The target is a DUF3022 domain-containing protein from the Burkholderia cepacia complex, possibly just one domain of it. Its site combines an exposed β-strand edge with a neighbouring surface of helices and loops.

Target sequence: MTVMPERSQRVAELEHALAISFPSQSTVVVHADDASGRLTINVSWVRVPSDDDAREWRCSVDMRFDADVIERYATLDTADRLRVRTQLCDRAR

Starting design, an 82-residue minibinder: NLSSGFFNFEELGLYELIITVDDEEEVEEVIEEAKELFEEEGIRAYIIARRRGGRLQVVISFQTPMRKFRELKRKLEARRRR

Backbone model:
């Protein structure tokens, strides 16, 4: 079994938590800009009108974080990481 | 580690509302209603009319934070339903 780099593991934790927080028809993409170190998370979905076939919404939301966010997150213990990523998911919904 | 705001982030949504219009005569009315709503909400919107796949559509494109989008969507949906 190959051990993933610490940064990659912490990003995967966030991506997973966000993916299960949104409807299954949503797409969550995590992008880390290697040059700046900034983390951007995009959530995209298309919603079909429930009782009006004449309207369609298309949505894409970017969340842009500070460059050091993953490093700071990685310094937390397991309980604190759970706490803060739960808060993130609550805000993002 | 004590802050409830550990994740500090900027957020911005890119949205399109696509309205299929049955009659060409209604296109200008739909556009004007959209302009009034978005101006009232303080949201800059780009509005076009297009024909695609035999459908006449008004496409409204805009950017806004997610909270403002939810408010706008609720208001728009309330106007159409009673």
């Amino acid at each position: 079994m190959t051990v993933m780099p610490e940064r990659s593991q912490r990003v995967a934790e966030l991506e997973h938590a966000l993916a299960i927080s949104f409807p299954s028809q949503s797409t969550v993409v995590v992008h880390a800009d290697d040059a700046s170190g900034r983390l951007t998370i995009n959530v995209s979905w298309v919603r079909v009108p429930s009782d009006d076939d004449a309207r369609e919404w298309r949505c894409s939301v970017d969340m842009r974080f500070d460059a050091d966010v993953i490093e700071r997150y990685a310094t937390l213990d397991t309980a604190d990481r759970l706490r803060v990523r739960t808060q993130l998911c609550d805000r993002a919904r | 580690n004590l802050s409830s705001g550990f994740f500090n982030f900027e957020e911005l949504g890119l949205y399109e509302l696509i309205i299929t219009v049955d009659d060409e005569e209604e296109v200008e009315e739909v556009i004007e209603e959209a302009k009034e709503l978005f101006e009232e909400e303080g949201i800059r919107a780009y509005i076009i009319a297009r024909r695609r796949g035999g459908r006449l559509q008004v496409v409204i494109s805009f950017q806004t934070p997610m909270r403002k989008f939810r408010e706008l969507k609720r208001k728009l949906e309330a106007r159409r339903r009673r």

The binder's first strand pairs with the target's backbone between A54 and R64. Its N-terminal loop lies against the target's helices, and its second helix covers target W57. All structures and effects here come from prediction, and none is confirmed by experiment. Each candidate is compared with the reference, the best design so far, and mutations always name binder residues.

The first candidate combines F7W, L12N, E16A and I18V. Binder F7 sits among target L14, F65, V69, Y73, V84 and L88, while the other three pair with the target's strand at D62, R58 and E56. Predicted affinity decreases sharply, and no reliable binding arrangement emerges. Tryptophan may crowd the hydrophobic patch, and asparagine is a poor strand former, but the causes cannot be separated.

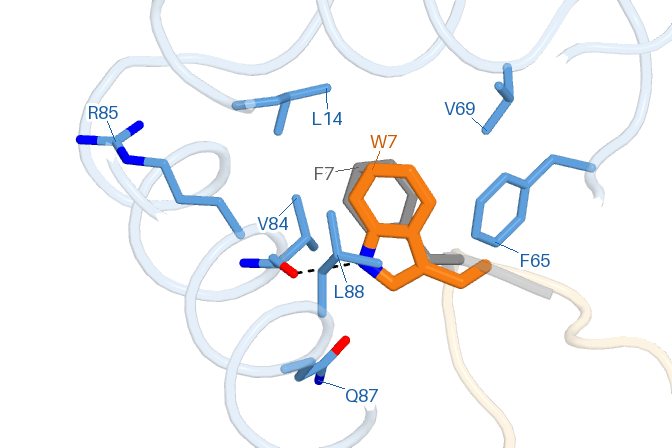
F7W among target F65, V69, V84 and L88, with the old side chain gray, the new one orange and the target's residues blue. Each close-up shows one of several predicted models, with close polar atoms joined by dashes; only those that persist from model to model count as bonds in the text.

Next come S3F, F6H, E16K and L76K. In the reference, S3 grazes target Q87, F6 rests on target R72, Y73, L76 and V84, E16 pairs with target R58, and the binder's L76 leans on target W57. The predicted effect is strongly negative. The model cannot place this candidate with confidence, perhaps because it brings lysines to an arginine-rich part of the target.

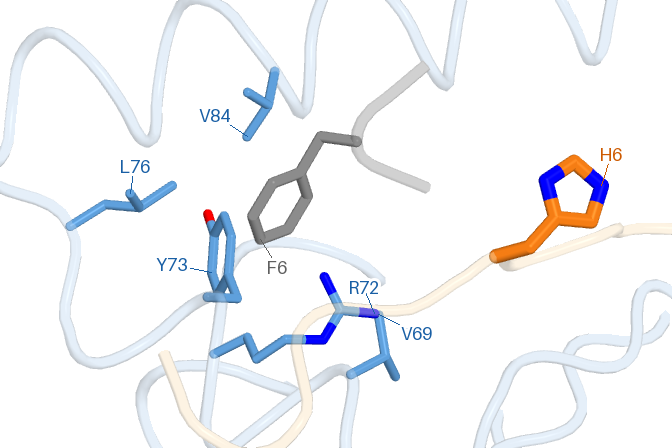
F6H with target R72, Y73, L76 and V84.

L17M, R70M, L76F and R80Q alter the region around target W57. L17 touches target R55 and W57, L76 touches W57, R70 hydrogen-bonds to the backbone of target R93, and R80 lies close to the like-charged R55. This candidate is a poorer predicted binder. M17 and F76 still reach W57, and Q80 hydrogen-bonds to R55, but M70 trades its hydrogen bond for contact with target W45. That trade and the loss of position 17's contact with R55 may outweigh the relief of charge repulsion.

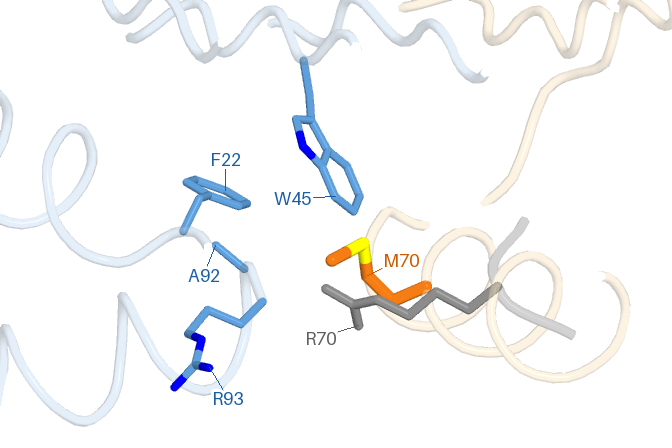
R70M near target F22, W45, A92 and R93.

Another candidate carries F7Q, N8R, E11K and L76W. F7 occupies the hydrophobic patch, N8 and E11 only brush the target's strand, and L76 contacts target W57. It is far less likely to bind, by the model, and has no dependable placement. Glutamine is probably a poor match for the patch, and the added positive charge may also contribute.

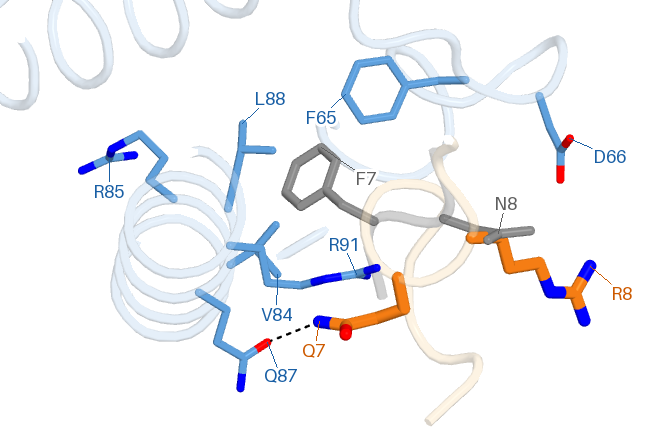
F7Q and N8R near target F65, D66, V84, L88 and R91.

E10H, Y15L, E16F and R70Y follow. E10 and E16 make backbone hydrogen bonds with target R64 and R58, Y15 covers target C59 and V61, and R70 bonds to the backbone of target R93. Predicted affinity decreases greatly, leaving no trustworthy complex to inspect. Backbone pairing needs no particular side chain, but removing glutamates opposite arginines could weaken the attraction between the strands.

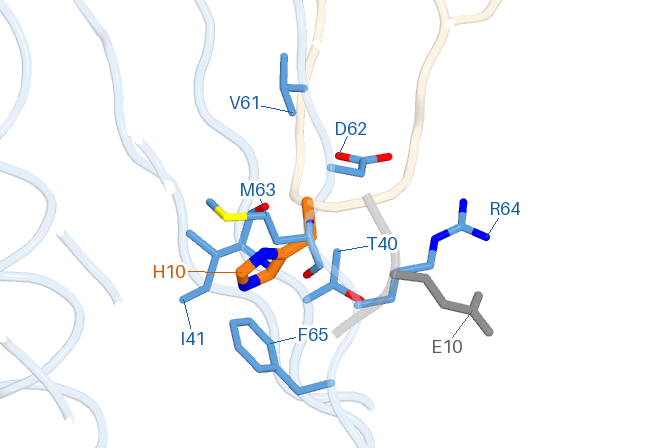
E10H beside target D62, M63, R64 and F65.

K73R stands alone, changing a lysine in the second helix that lies against target W57 and near target R47. The predicted effect is positive, and K73R enters the reference. Arginine keeps the same neighbours, including the like charge. Around it, binder E77 gains a salt bridge with target R47, binder L76 gains a backbone hydrogen bond to target R55, and binder R70 switches its bond from target R93 to R91. The flat guanidinium group may sit better on the tryptophan ring and help the helix settle.

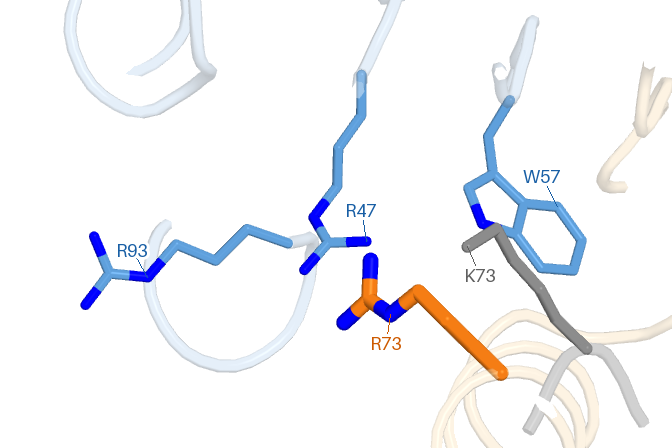
K73R with target R47, W57 and R93.

F6L, F7I, F9D and T20S are tested together. F6 and F7 cover the target's helical patch, F9 rests on target M63, F65, L88 and R91, and T20 pairs with target A54. The result is less likely to bind, by the model, and it docks differently. L6 touches target V69, Y73 and V84, I7 reaches only V84 and Q87, D9 forms a salt bridge with R91, and S20 loses the pairing. The salt bridge probably cannot replace so much hydrophobic contact.

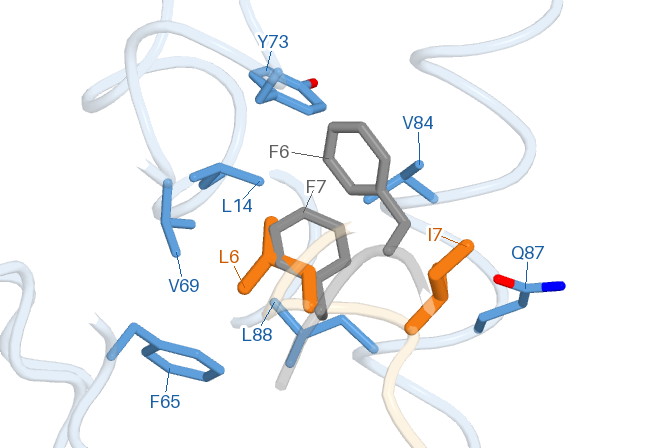
F7I and F6L near target F65, V69, Y73, V84 and L88.

E77Y replaces the glutamate that forms a salt bridge with target R47. Predicted affinity decreases. Tyrosine only skims target D53, R55 and W57, and binder R70 loses its side-chain contact with target R93. A negative charge seems useful here, plausibly because it offsets the closeness of binder R73 to target R47.

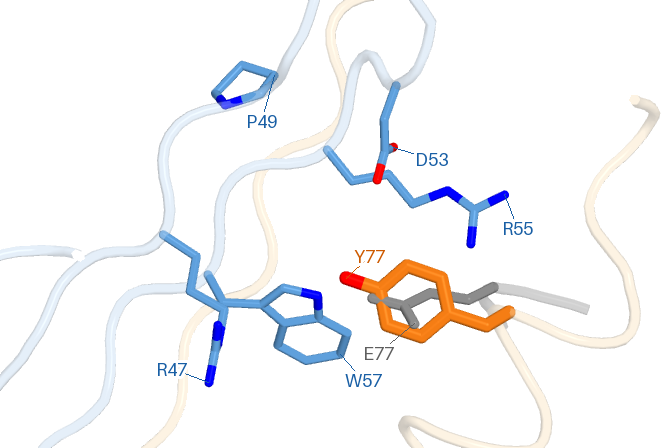
E77Y near target R47, D53, R55 and W57.

The next candidate has N8R, L12P, F69I and R80I. N8 makes little contact, L12 pairs with target D62, F69 lies on target W57 and C59, and R80 now forms salt bridges with target D51 and D52. It is a much poorer predicted binder, with no well-defined placement. Proline lacks the amide hydrogen used in strand pairing, making it a natural suspect, though the lost ring and salt bridges could matter too.

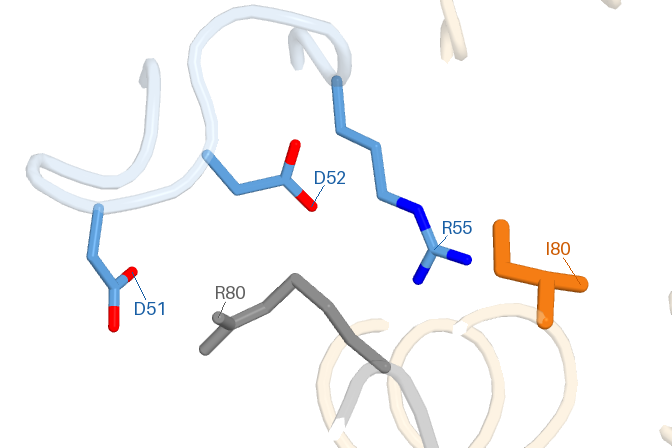
R80I beside target D51, D52 and R55.

Y15I changes the strand tyrosine that covers target C59 and V61. Predicted affinity is essentially unchanged, so the reference keeps tyrosine. Isoleucine touches target W57 and C59, while binder M66 exchanges target A92 for W45. A strand-friendly hydrophobic side chain apparently serves about as well as the ring.

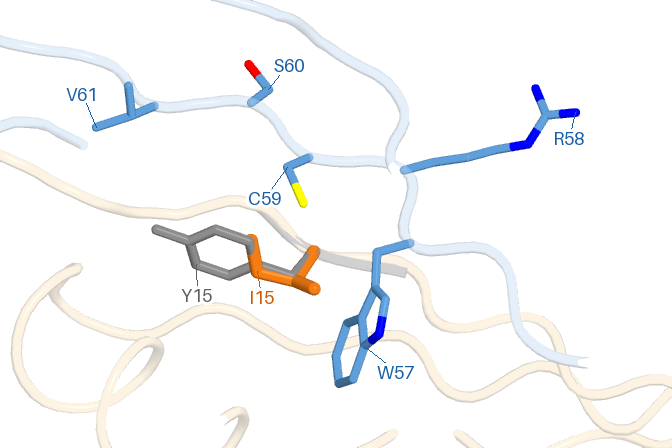
Y15I against target W57, C59 and V61.

E11L replaces a glutamate that hardly reaches target D62. The predicted effect is negative. Leucine finds target M63 and R91, but binder F9 loses M63, and binder F7 loses target L14 and Y73. The new side chain may be competing for a surface that the loop already uses.

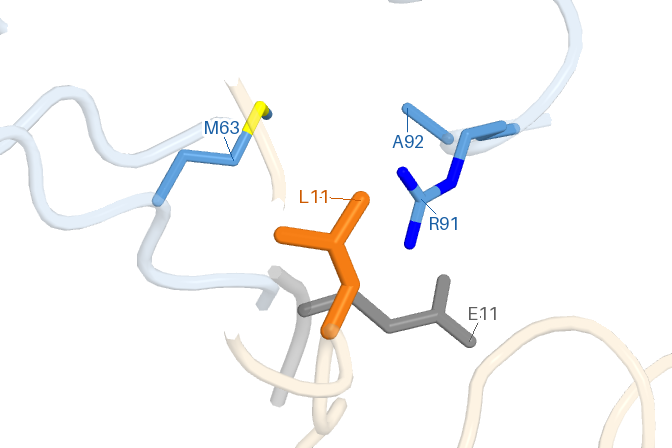
E11L near target M63, R91 and A92.

S3L, F6E, L14R and Q63E come as a set. S3 grazes target R91, F6 lies on target R72, Y73, L76 and V84, the binder's L14 pairs with target S60, and Q63 has no lasting contact. Predicted affinity increases greatly, and all four mutations join K73R in the reference.

L3 now rests on target R83 and V84, and E6 makes a backbone hydrogen bond to target R72. R14 keeps its pairing and adds a salt bridge with target D62, while E63 stays out of contact. Binder F7 leaves target L14, F65 and L88 to take over R72 and L76 from the former F6, and binder N8 hydrogen-bonds to target R91. The rearranged loop and the salt bridge are both plausible contributors, but no single mutation can be credited.

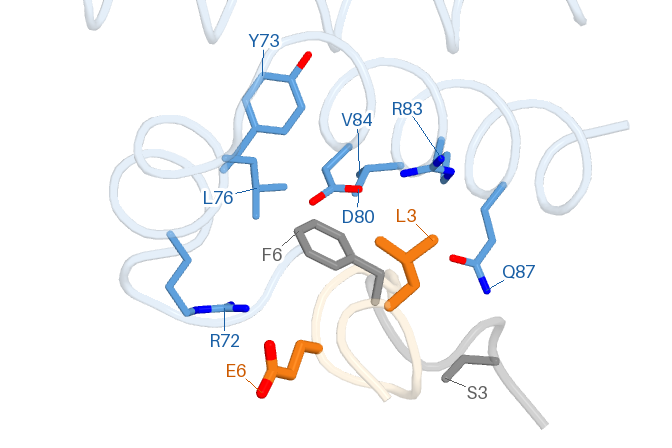
F6E and S3L with target R72, Y73, L76, R83 and V84.

L12W enlarges a residue whose backbone pairs with target D62. This makes a poorer predicted binder. The pairing survives, and the ring adds no contact. Binder L3 moves from target R83 toward Q87 and L88, and binder R70 loses a hydrogen bond to target A92, but the contacts do not explain how the mutation causes these shifts.

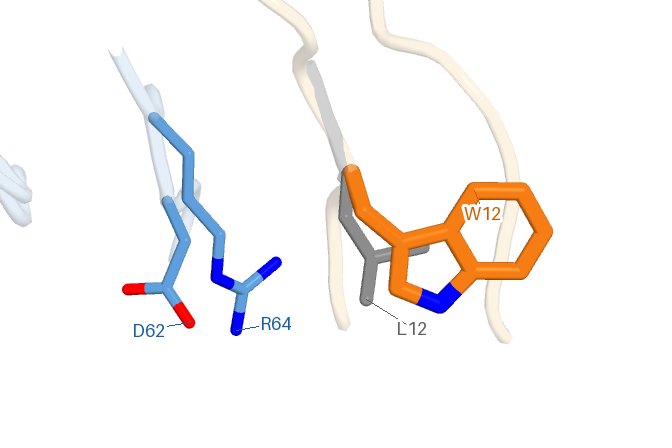
L12W beside target D62 and R64.

N8E puts a charge on the position that hydrogen-bonds to target R91. Binding becomes less likely, by the model. Glutamate does form a salt bridge with R91, but binder L3 loses target R83. Asparagine may suit the loop's shape better, and an exposed salt bridge often gains little over contact with water.

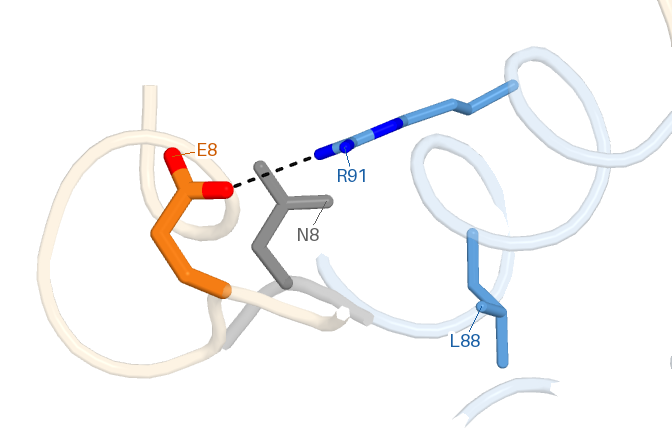
N8E with target L88 and R91.

E11M revisits the glutamate at the fringe of target D62. Predicted affinity decreases steeply. Methionine reaches target V61, M63, R91 and A92, yet binder F9 loses M63, and both N8 and F9 lose their hydrogen bonds to R91. As with leucine, a hydrophobic side chain here seems to displace more useful loop contacts.

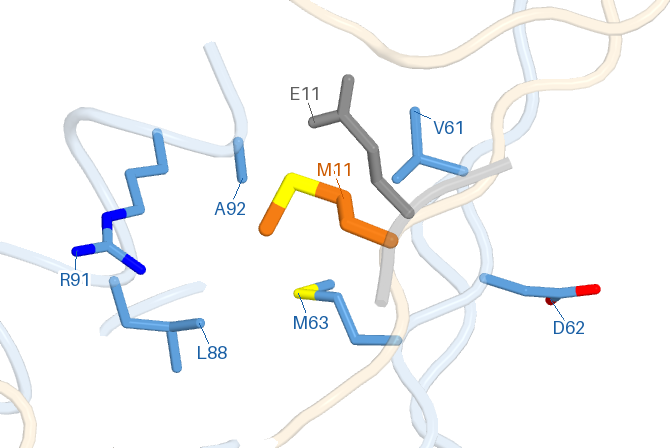
E11M among target V61, M63, R91 and A92.

F9I, R73Q, L76E and R81Y span the loop and the second helix. F9 sits on target M63, F65, L88 and R91, R73 and L76 flank target W57, and R81 brushes target D51. The predicted effect is large and negative. The binder shifts, I9 moves to target F65, V69 and V84, and none of the mutated helix positions holds a contact. Disturbing both hydrophobic regions at once probably loosens the whole interface.

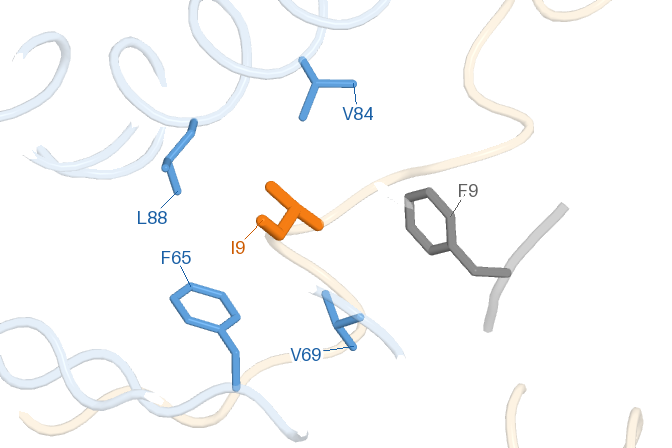
F9I near target F65, V69, V84 and L88.

In L2H, E16D, L17R and R80D, the original residues touch target D80 (L2), pair with target R58 (E16), lean on target W57 (L17) and skim target D52 and R55 (R80). The candidate is much less likely to bind, by the model. It slips out of position, with H2, D16 and R17 disengaged, the binder's D80 only grazing target R47, and binder E10 losing a salt bridge with target R38. Aspartate's low strand propensity and the loss of leucine beside W57 may both count.

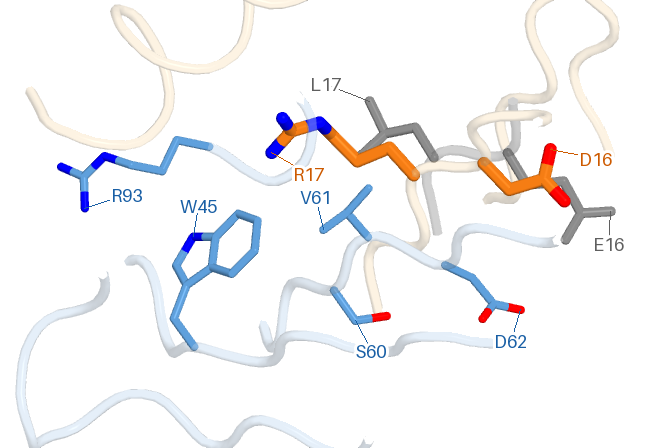
L17R and E16D with target W45, S60, V61 and D62.

E11M returns alongside Y15W, F69L and R70H. E11 is at the margin of target D62, Y15 covers target C59 and V61, F69 contacts target W57 and C59, and R70 bonds to the backbone of target S21 and A92. This is a far poorer predicted binder. W15 spreads over target W45, W57 and C59, L69 loses contact, and H70 bonds to the backbone of target R93. M11 again reaches target M63 as binder F9 loses it. Since E11M alone carries a large predicted penalty, the other mutations are hard to judge.

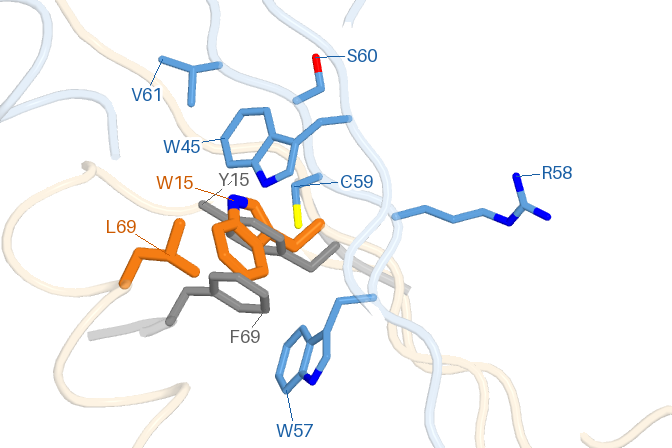
Y15W and F69L near target W45, W57, C59 and V61.

L3H, F9W, E16D and I19D form another candidate. L3 rests on target R83 and V84, F9 lies between target M63 and L88, E16 pairs with target R58, and I19 grazes target A54 and R55. Predicted affinity decreases markedly, and the model finds no convincing complex. The aspartates may destabilize the pairing strand, while tryptophan may be too bulky for the space at position 9.

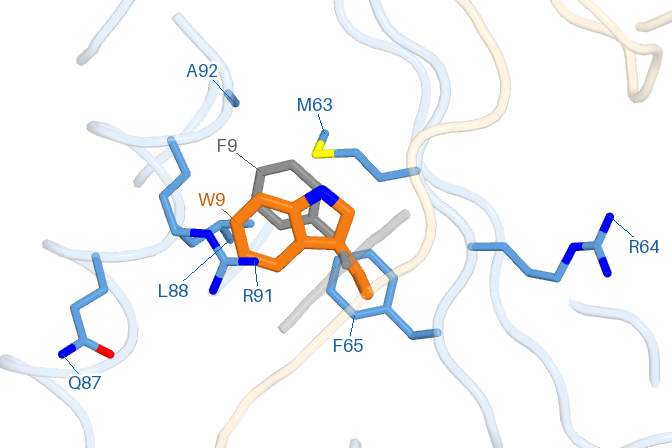
F9W among target M63, F65, L88 and R91.

The best design overall carries S3L, F6E, L14R, Q63E and K73R. It is a far better predicted binder than the start, and its interface is modelled with confidence.

Final design: NLLSGEFNFEELGRYELIITVDDEEEVEEVIEEAKELFEEEGIRAYIIARRRGGRLQVVISFETPMRKFRELRRKLEARRRR

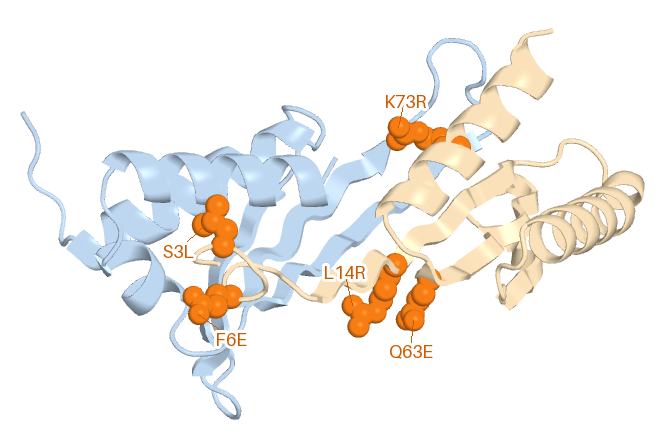
The final complex, with the target pale blue, the binder pale orange and the side chains that differ from the start as orange spheres.

The predictions favor a binder that extends the target's sheet, with positions 10, 12, 14, 16, 18 and 20 pairing along the backbone. In the best design, binder E10 and R14 add charges complementary to target R38 and D62. Position 15 accepts tyrosine or isoleucine. Proline and aspartate in this strand appear only in much poorer predicted binders, though always with other mutations.

On the target's helices, the favored loop uses L3, F7 and F9 for hydrophobic contact and a neutral N8 to hydrogen-bond to target R91. F6 can give way to glutamate, at least together with its companion mutations. Around target W57, the favored design keeps L17, F62, F69 and L76, with arginine preferred to lysine at 73 and glutamate at 77 to meet target R47. Binder M66 and R70 hold the region near target A92 and R93.

The predictions discourage leucine or methionine at 11, tryptophan at 12, glutamate at 8 and tyrosine at 77. A new contact or salt bridge is not enough by itself, and it seems to help only when neighbouring residues stay well seated.